# Recognizing a DUF995 protein with a helical minibinder

A surface that mixes tyrosine rings, carboxylates and glycine-containing loops poses an awkward chemical problem. The rings offer nonpolar area, the carboxylates are costly to remove from water, and the glycines present little but backbone. Such a site, on a DUF995 domain-containing protein from Alphaproteobacteria, was the target of a 74-residue, three-helix minibinder.

Target sequence: MFHRISATLLLAVMAGPVMAQTLATGAEITAAISDNTVQGSMTASGAYTEFYAADGTIKGDGYTGTWTVEGDTMCFSYGEAPDCWNVRIDGEAVTWVQDGADGGTGTIVAGNPNNF

Starting binder sequence: QETDMERQLRRLIEKAEDLLERIFEKHDYDDLPEDVQKEIDILEALIERYENGDSKASDLPDIAYASRYLRDAA

Predicted starting complex, target first:
Amino acid sequence: MFHRISATLLLAVMAGPVMAQTLATGAEITAAISDNTVQGSMTASGAYTEFYAADGTIKGDGYTGTWTVEGDTMCFSYGEAPDCWNVRIDGEAVTWVQDGADGGTGTIVAGNPNNF
Amino acid sequence: QETDMERQLRRLIEKAEDLLERIFEKHDYDDLPEDVQKEIDILEALIERYENGDSKASDLPDIAYASRYLRDAA
Repeated sequence: MFHRISATLLLAVMAGPVMAQTLATGAEITAAISDNTVQGSMTASGAYTEFYAADGTIKGDGYTGTWTVEGDTMCFSYGEAPDCWNVRIDGEAVTWVQDGADGGTGTIVAGNPNNF
Repeated sequence: QETDMERQLRRLIEKAEDLLERIFEKHDYDDLPEDVQKEIDILEALIERYENGDSKASDLPDIAYASRYLRDAA
């Protein structure tokens, strides 16, 4: 009578899920951004607050521009060639992504509270 | 000929220069709070970029933010 218990321990190395925020689709960008304000900071340029009107107008404090959604990017123009960014959106938090790198952050605020 | 970006920059820079003039009529830089000094330094750097012909589109929101901060704080 043989009572041999061979416990082969299979160690599954579970790399925990990488909680990477996926880039927003163009539809998600439009739904989150249109007729709302974003305020935040860009690594290369500094703090900003802008209202993104549904008609494609950017309204800032004393200046204007245009915004469009091109594929899955948001594009900004202030009278020159558009500058386009991917976006990660997590609730009200946005991260601006260009060339595979994070370049800024923002918080979505409902409507146009600054009356720009 | 002046582009729309250049016109908006010129208008914001003119207002920023007027604002700094008014602040310095009332205060010495060294007597201002550290956060106000910081925004003055940022705004002066943006004015210098404009004077050097080095402005870019992202300077518009930067000038506007610093100017609004200073209008509210100083």

The structures and outcomes described here were all predicted by a model, and none was tested in the laboratory. Each mutant was made from, and compared with, the best design up to that point, called the baseline.

## Helices 1 and 3 and the loop before helix 3

The first mutant combined L12H in helix 1 with S58D and Y65R in helix 3, and it came out far behind in the prediction. In the starting binder, Leu12 had rested against the target's Gly62 and Tyr63, Ser58 had grazed target Ser45, and Tyr65 had lain against target Ala47. The mutant could not be placed reliably on the target. Exchanging two packing side chains for more polar ones was a plausible cause, but no single substitution could be blamed.

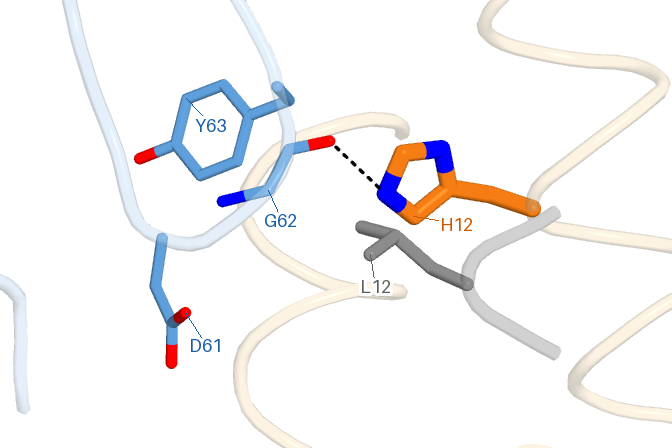
L12H is shown with target Asp61, Gly62 and Tyr63, with the old side chain in gray, the new one in orange and the target's residues in blue. The close-ups each come from a single predicted structure, whose polar contacts are dashed; the description keeps to bonds found in a majority of the models.

K56I, in the binder's loop before helix 3, also underperformed severely in silico. Lys56 had made no lasting contact with the target, yet the mutant had no dependable binding mode. The contacts did not explain this result.

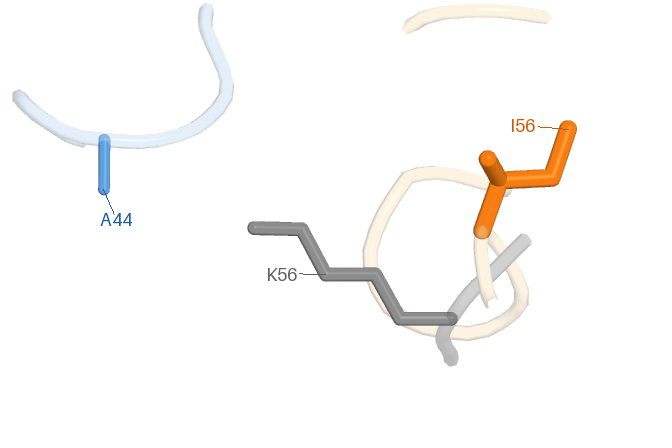
K56I is shown near target Ala44, with the mutant laid onto the baseline's pose.

With A64G in helix 3, the binder was less likely to bind, by the model. Ala64 had nestled against the target's Asp61 and Tyr63, whereas glycine only brushed Asp61. Deleting the methyl group probably cost close packing, and the flexibility of glycine may also have loosened the helix.

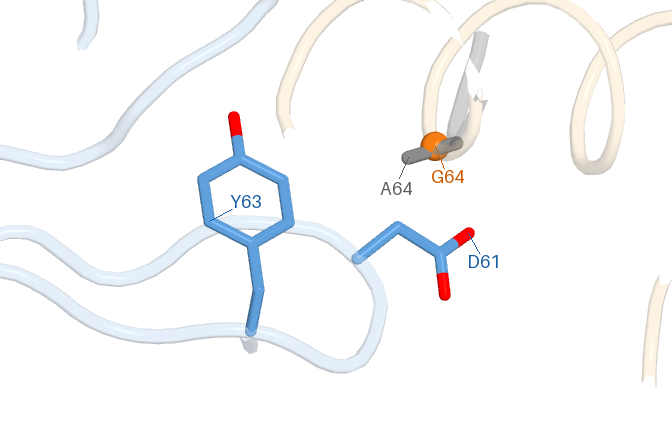
A64G is shown with target Asp61 and Tyr63.

## Along helix 1

The Q8Y mutant fell far behind the baseline in the prediction. The binder's Gln8 had done two jobs, leaning on target Tyr63 and hydrogen-bonding to the backbone of target Thr64. With tyrosine there, no convincing complex emerged. A bulky, rigid ring presumably could not reproduce the fit of the slender amide side chain.

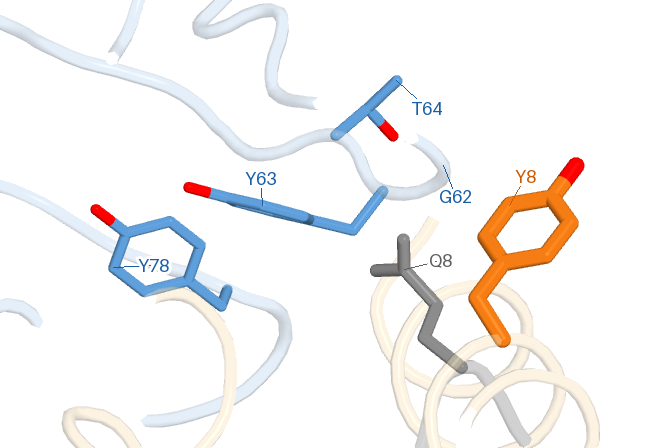
Q8Y is shown with target Gly62, Tyr63, Thr64 and Tyr78, with the mutant laid onto the baseline's pose.

K15R, farther along the same helix, outperformed the baseline in silico. Lys15 had no regular partner on the target, but arginine lay against target Asp61, formed a salt bridge with it and hydrogen-bonded to its backbone. The charge was unchanged, so the gain probably came from the reach and multiple hydrogen-bond donors of the guanidinium group. K15R was carried forward into the new baseline.

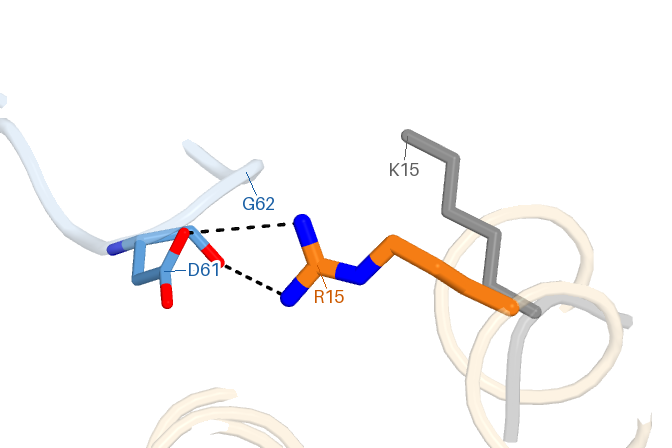
K15R is shown with target Asp61 and Gly62.

## Helix 3 and its neighboring helices

E34D in helix 2, together with R68L and Y69T in helix 3, left the binder less likely to bind, by the model. Its Arg68 had hydrogen-bonded to target Asn114 and lain against target Phe116. Leucine, which has no side-chain donor, kept neither contact and merely skimmed target Asp61. Binder positions 34 and 69 had no lasting contact before or after, making R68L the likeliest cause, although it was not tested alone.

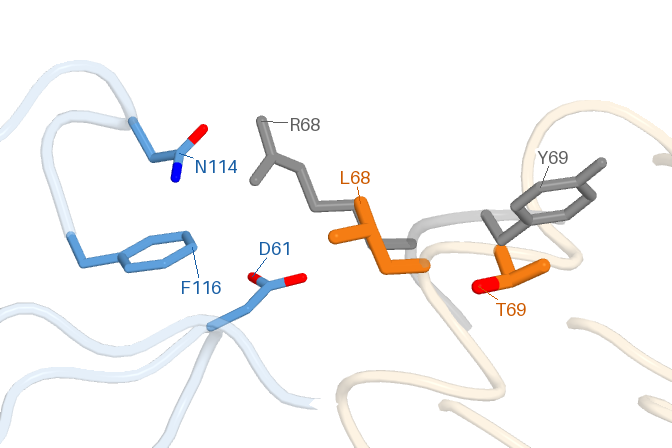
R68L and Y69T are shown with target Asp61, Asn114 and Phe116.

A mutant carrying L12H, A57V and R68H came out far behind in the prediction. All three binder positions had touched the target: Leu12 at Gly62 and Tyr63, Ala57 of helix 3 at Tyr78, and Arg68 at Asn114 and Phe116. The model found no trustworthy arrangement for the mutant. Added polarity at position 12, branching at 57 and shorter reach at 68 could each have contributed.

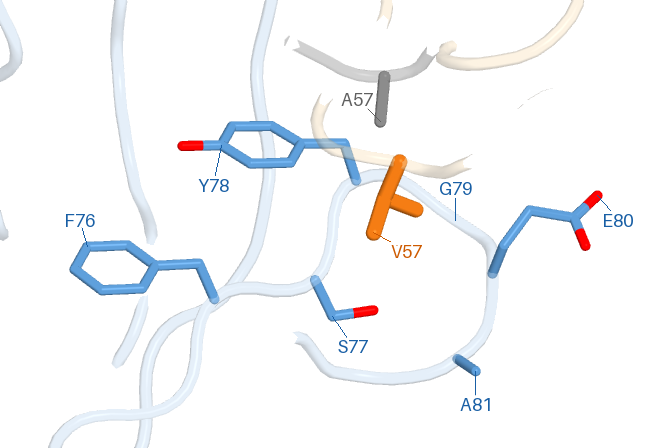
A57V is shown with the target segment from Phe76 to Ala81.

Combining Q8D and L12Y with S58T made the binder much less likely to bind, by the model. Again no reliable complex was obtained. The binder's Gln8 and Leu12 had both adjoined target Tyr63, while Ser58 had only a glancing contact with target Ser45. Aspartate may have been too short to replace glutamine, and tyrosine too large for the space that leucine filled, but their effects could not be separated.

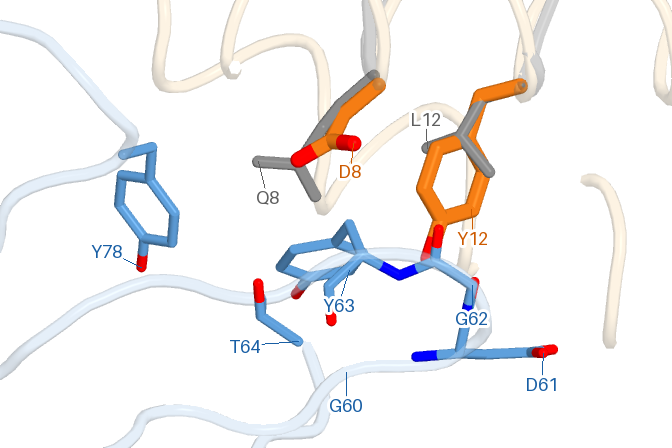
L12Y and Q8D are shown with target Gly60 to Thr64 and Tyr78, with the mutant laid onto the baseline's pose.

L19V in helix 1, joined by D62P and S67I in helix 3, came out ahead in the prediction. The binder's Asp62 had touched target Ser45, and proline extended that contact to Gly46. Binder positions 19 and 67 had no persistent partner on the target in either form. Elsewhere, binder Pro61 gained contact with target Tyr48, and binder Arg68 formed a salt bridge with target Asp61. In exchange, binder Arg15 lost its packing and backbone hydrogen bond with Asp61, and binder Tyr65 lost a contact it had made with Tyr48 in the baseline.

A compact, uncharged ring may have suited the target's serine and glycine loop better than a carboxylate did, though the gain could be credited only to the set. All three substitutions joined K15R in the baseline.

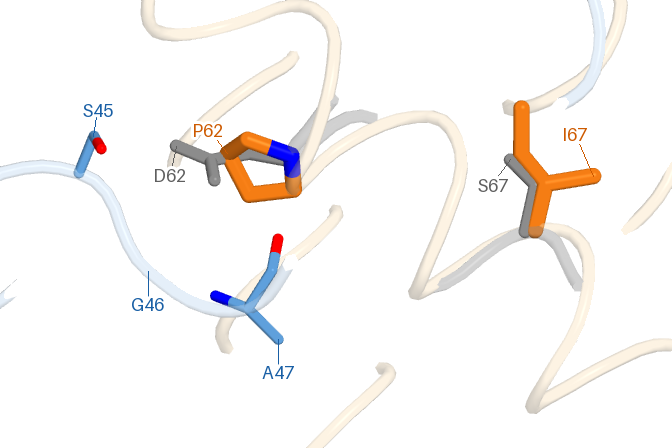
D62P and S67I are shown with target Ser45, Gly46 and Ala47.

## Helix 2 and the middle of helix 3

The mutant with I23V, E34D and A64G underperformed this baseline in silico. Binder positions 23, in helix 1, and 34 made no regular contact with the target. Gly64 again gave up target Tyr63 and scarcely met Asp61, and a new contact between binder Met5 and target Tyr78 evidently did not compensate.

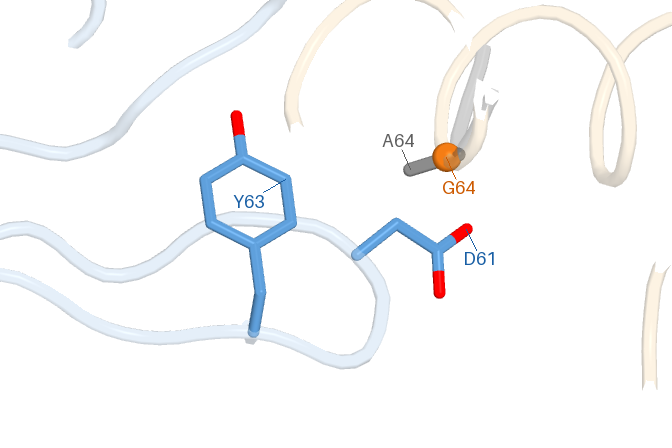
A64G is shown beside target Asp61 and Tyr63.

E39Q, in helix 2, finished about level with the baseline in the prediction and was not kept. Neither glutamate nor glutamine engaged the target, so this charge appeared to matter little.

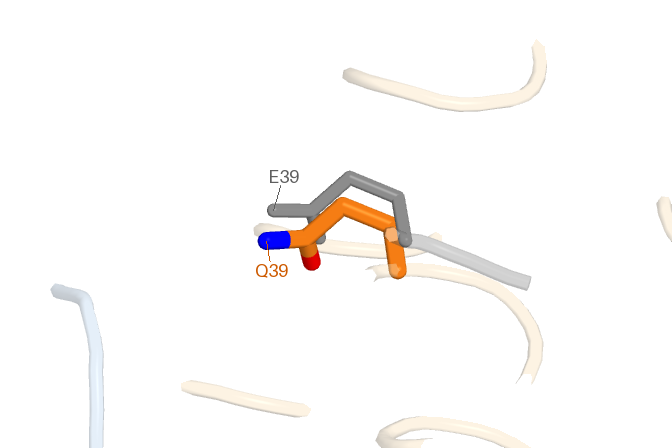
E39Q is shown, with no target residue close enough to be drawn.

A64G, made alone on the current baseline, came out behind in the prediction. The packing of alanine against target Asp61 and Tyr63 dwindled to a faint touch on Asp61, although binder Arg68 now also leaned on that aspartate. The methyl group thus seemed to matter in the revised interface as it had in the original.

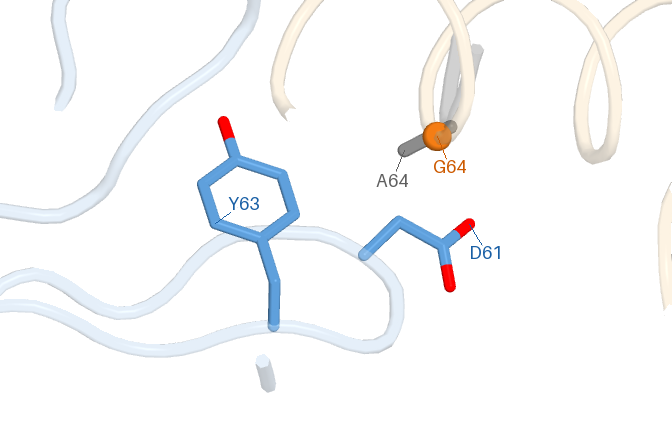
A64G is shown next to the target's Asp61 and Tyr63.

## The periphery of the interface

With A73V, near the end of helix 3, the binder was about as likely to bind as before, by the model. Neither side chain held a contact with the target, so the extra nonpolar bulk apparently had nothing to cover. The baseline kept alanine.

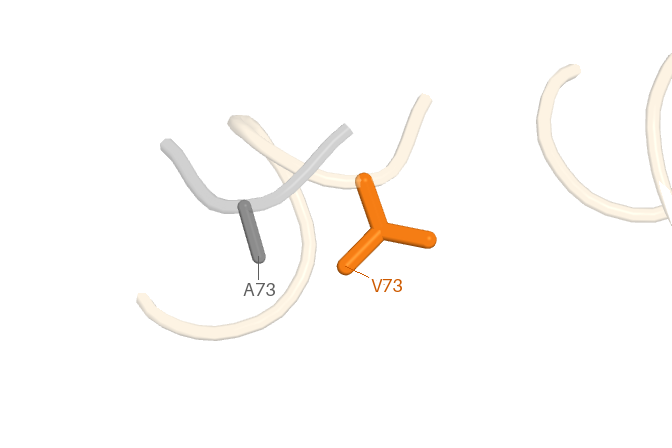
A73V is shown, with no target residue near enough to be drawn.

D54K, in the loop before helix 3, performed on a par with the baseline in silico and was not carried forward. Neither residue had a regular partner on the target, which was consistent with even a charge reversal being tolerated there.

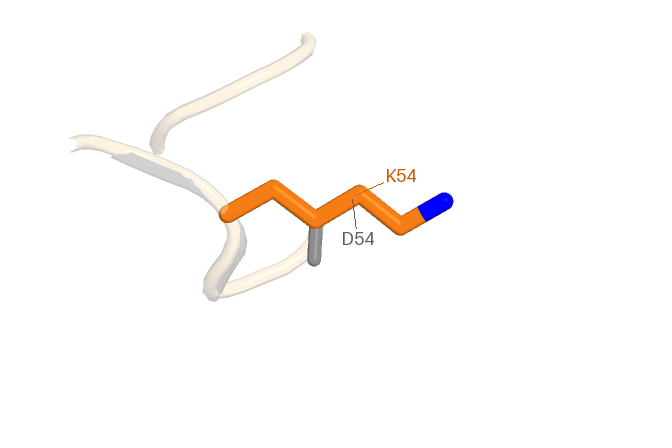
D54K is shown, with no target residue within drawing range.

## The face of helix 3 opposite target Tyr63

E17R in helix 1, combined with E39Q and A64G, underperformed in silico. Binder positions 17 and 39 stayed out of steady contact, while Gly64 again barely reached target Asp61 and lost Tyr63. Binder Arg68 gained packing against target Asp61 and Asn114 without rescuing the mutant. Since E39Q alone had been neutral and A64G alone harmful, glycine was the probable cause.

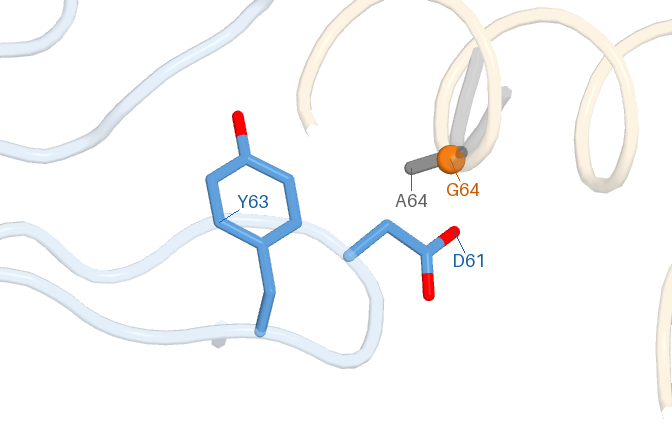
A64G is shown with Asp61 and Tyr63 of the target.

P61F made the binder less likely to bind, by the model. Its Pro61 had fitted against target Tyr48 and Tyr63. Phenylalanine kept both contacts and reached Tyr78 as well, but the neighboring binder Pro62 lost touch with target Gly46. The larger ring may have shifted the helix away from that loop, so that touching more of the target did not mean fitting it better.

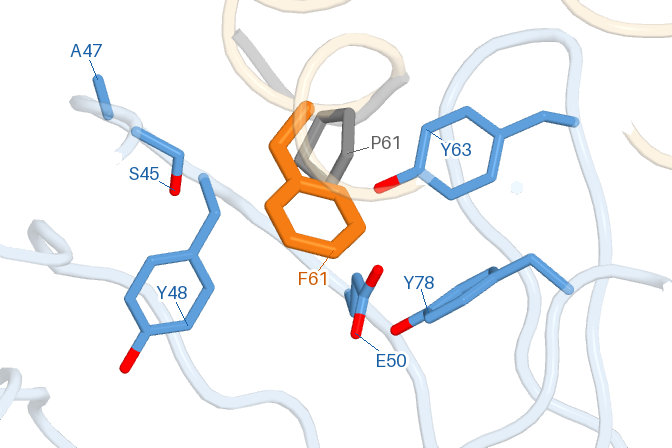
P61F is shown with target Ser45, Ala47, Tyr48, Glu50, Tyr63 and Tyr78.

## The interface as a whole

The best design carried K15R, L19V, D62P and S67I. It came out far ahead of the starting binder in the prediction, and its interface was modelled with confidence.

Final binder sequence: QETDMERQLRRLIERAEDVLERIFEKHDYDDLPEDVQKEIDILEALIERYENGDSKASDLPPIAYAIRYLRDAA

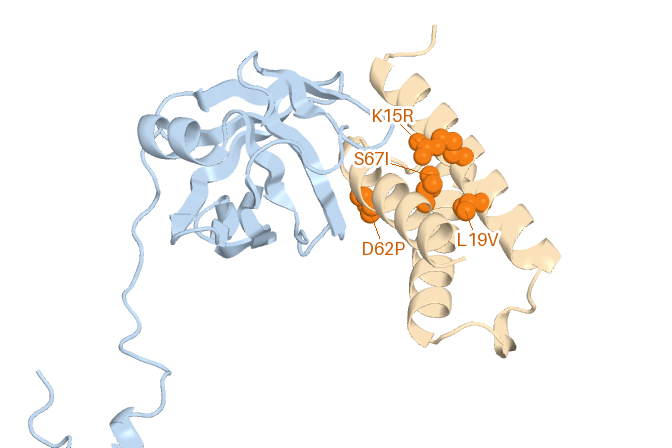
The whole final complex is shown with the target in pale blue, the binder in pale orange and the side chains that differ from the start as orange spheres.

The predictions favored a binder that surrounded target Tyr63 with closely fitting side chains: Gln8, Leu12, Leu60, Pro61 and Ala64. Single substitutions supported glutamine over tyrosine at position 8, proline over phenylalanine at 61 and alanine over glycine at 64. The cases for leucine at 12 and proline at 62 rested on combined mutants. Around this center, binder Met5 met target Glu80, Pro62 covered target Ser45 and Gly46, and Tyr65 lay against target Ala47. The binder's small Ala57 touched target Tyr78 and Glu80, hydrogen-bonding to the latter through its own backbone.

Near target Asp61, the predictions favored arginine. Binder Arg68 and Arg71 both formed salt bridges with it, and Arg68 also rested on target Phe116. Arginine at binder position 15 helped when introduced, although it was not among the final steady contacts.

The changes to avoid were glycine at 64, large aromatic rings at 8 and 61 and, less certainly, replacement of Leu12 or Arg68. Substitutions away from the contacts, at 39, 54 and 73, made little predicted difference, but isoleucine at 56 was strongly disfavored, so a lack of target contact did not guarantee that a position was free to vary.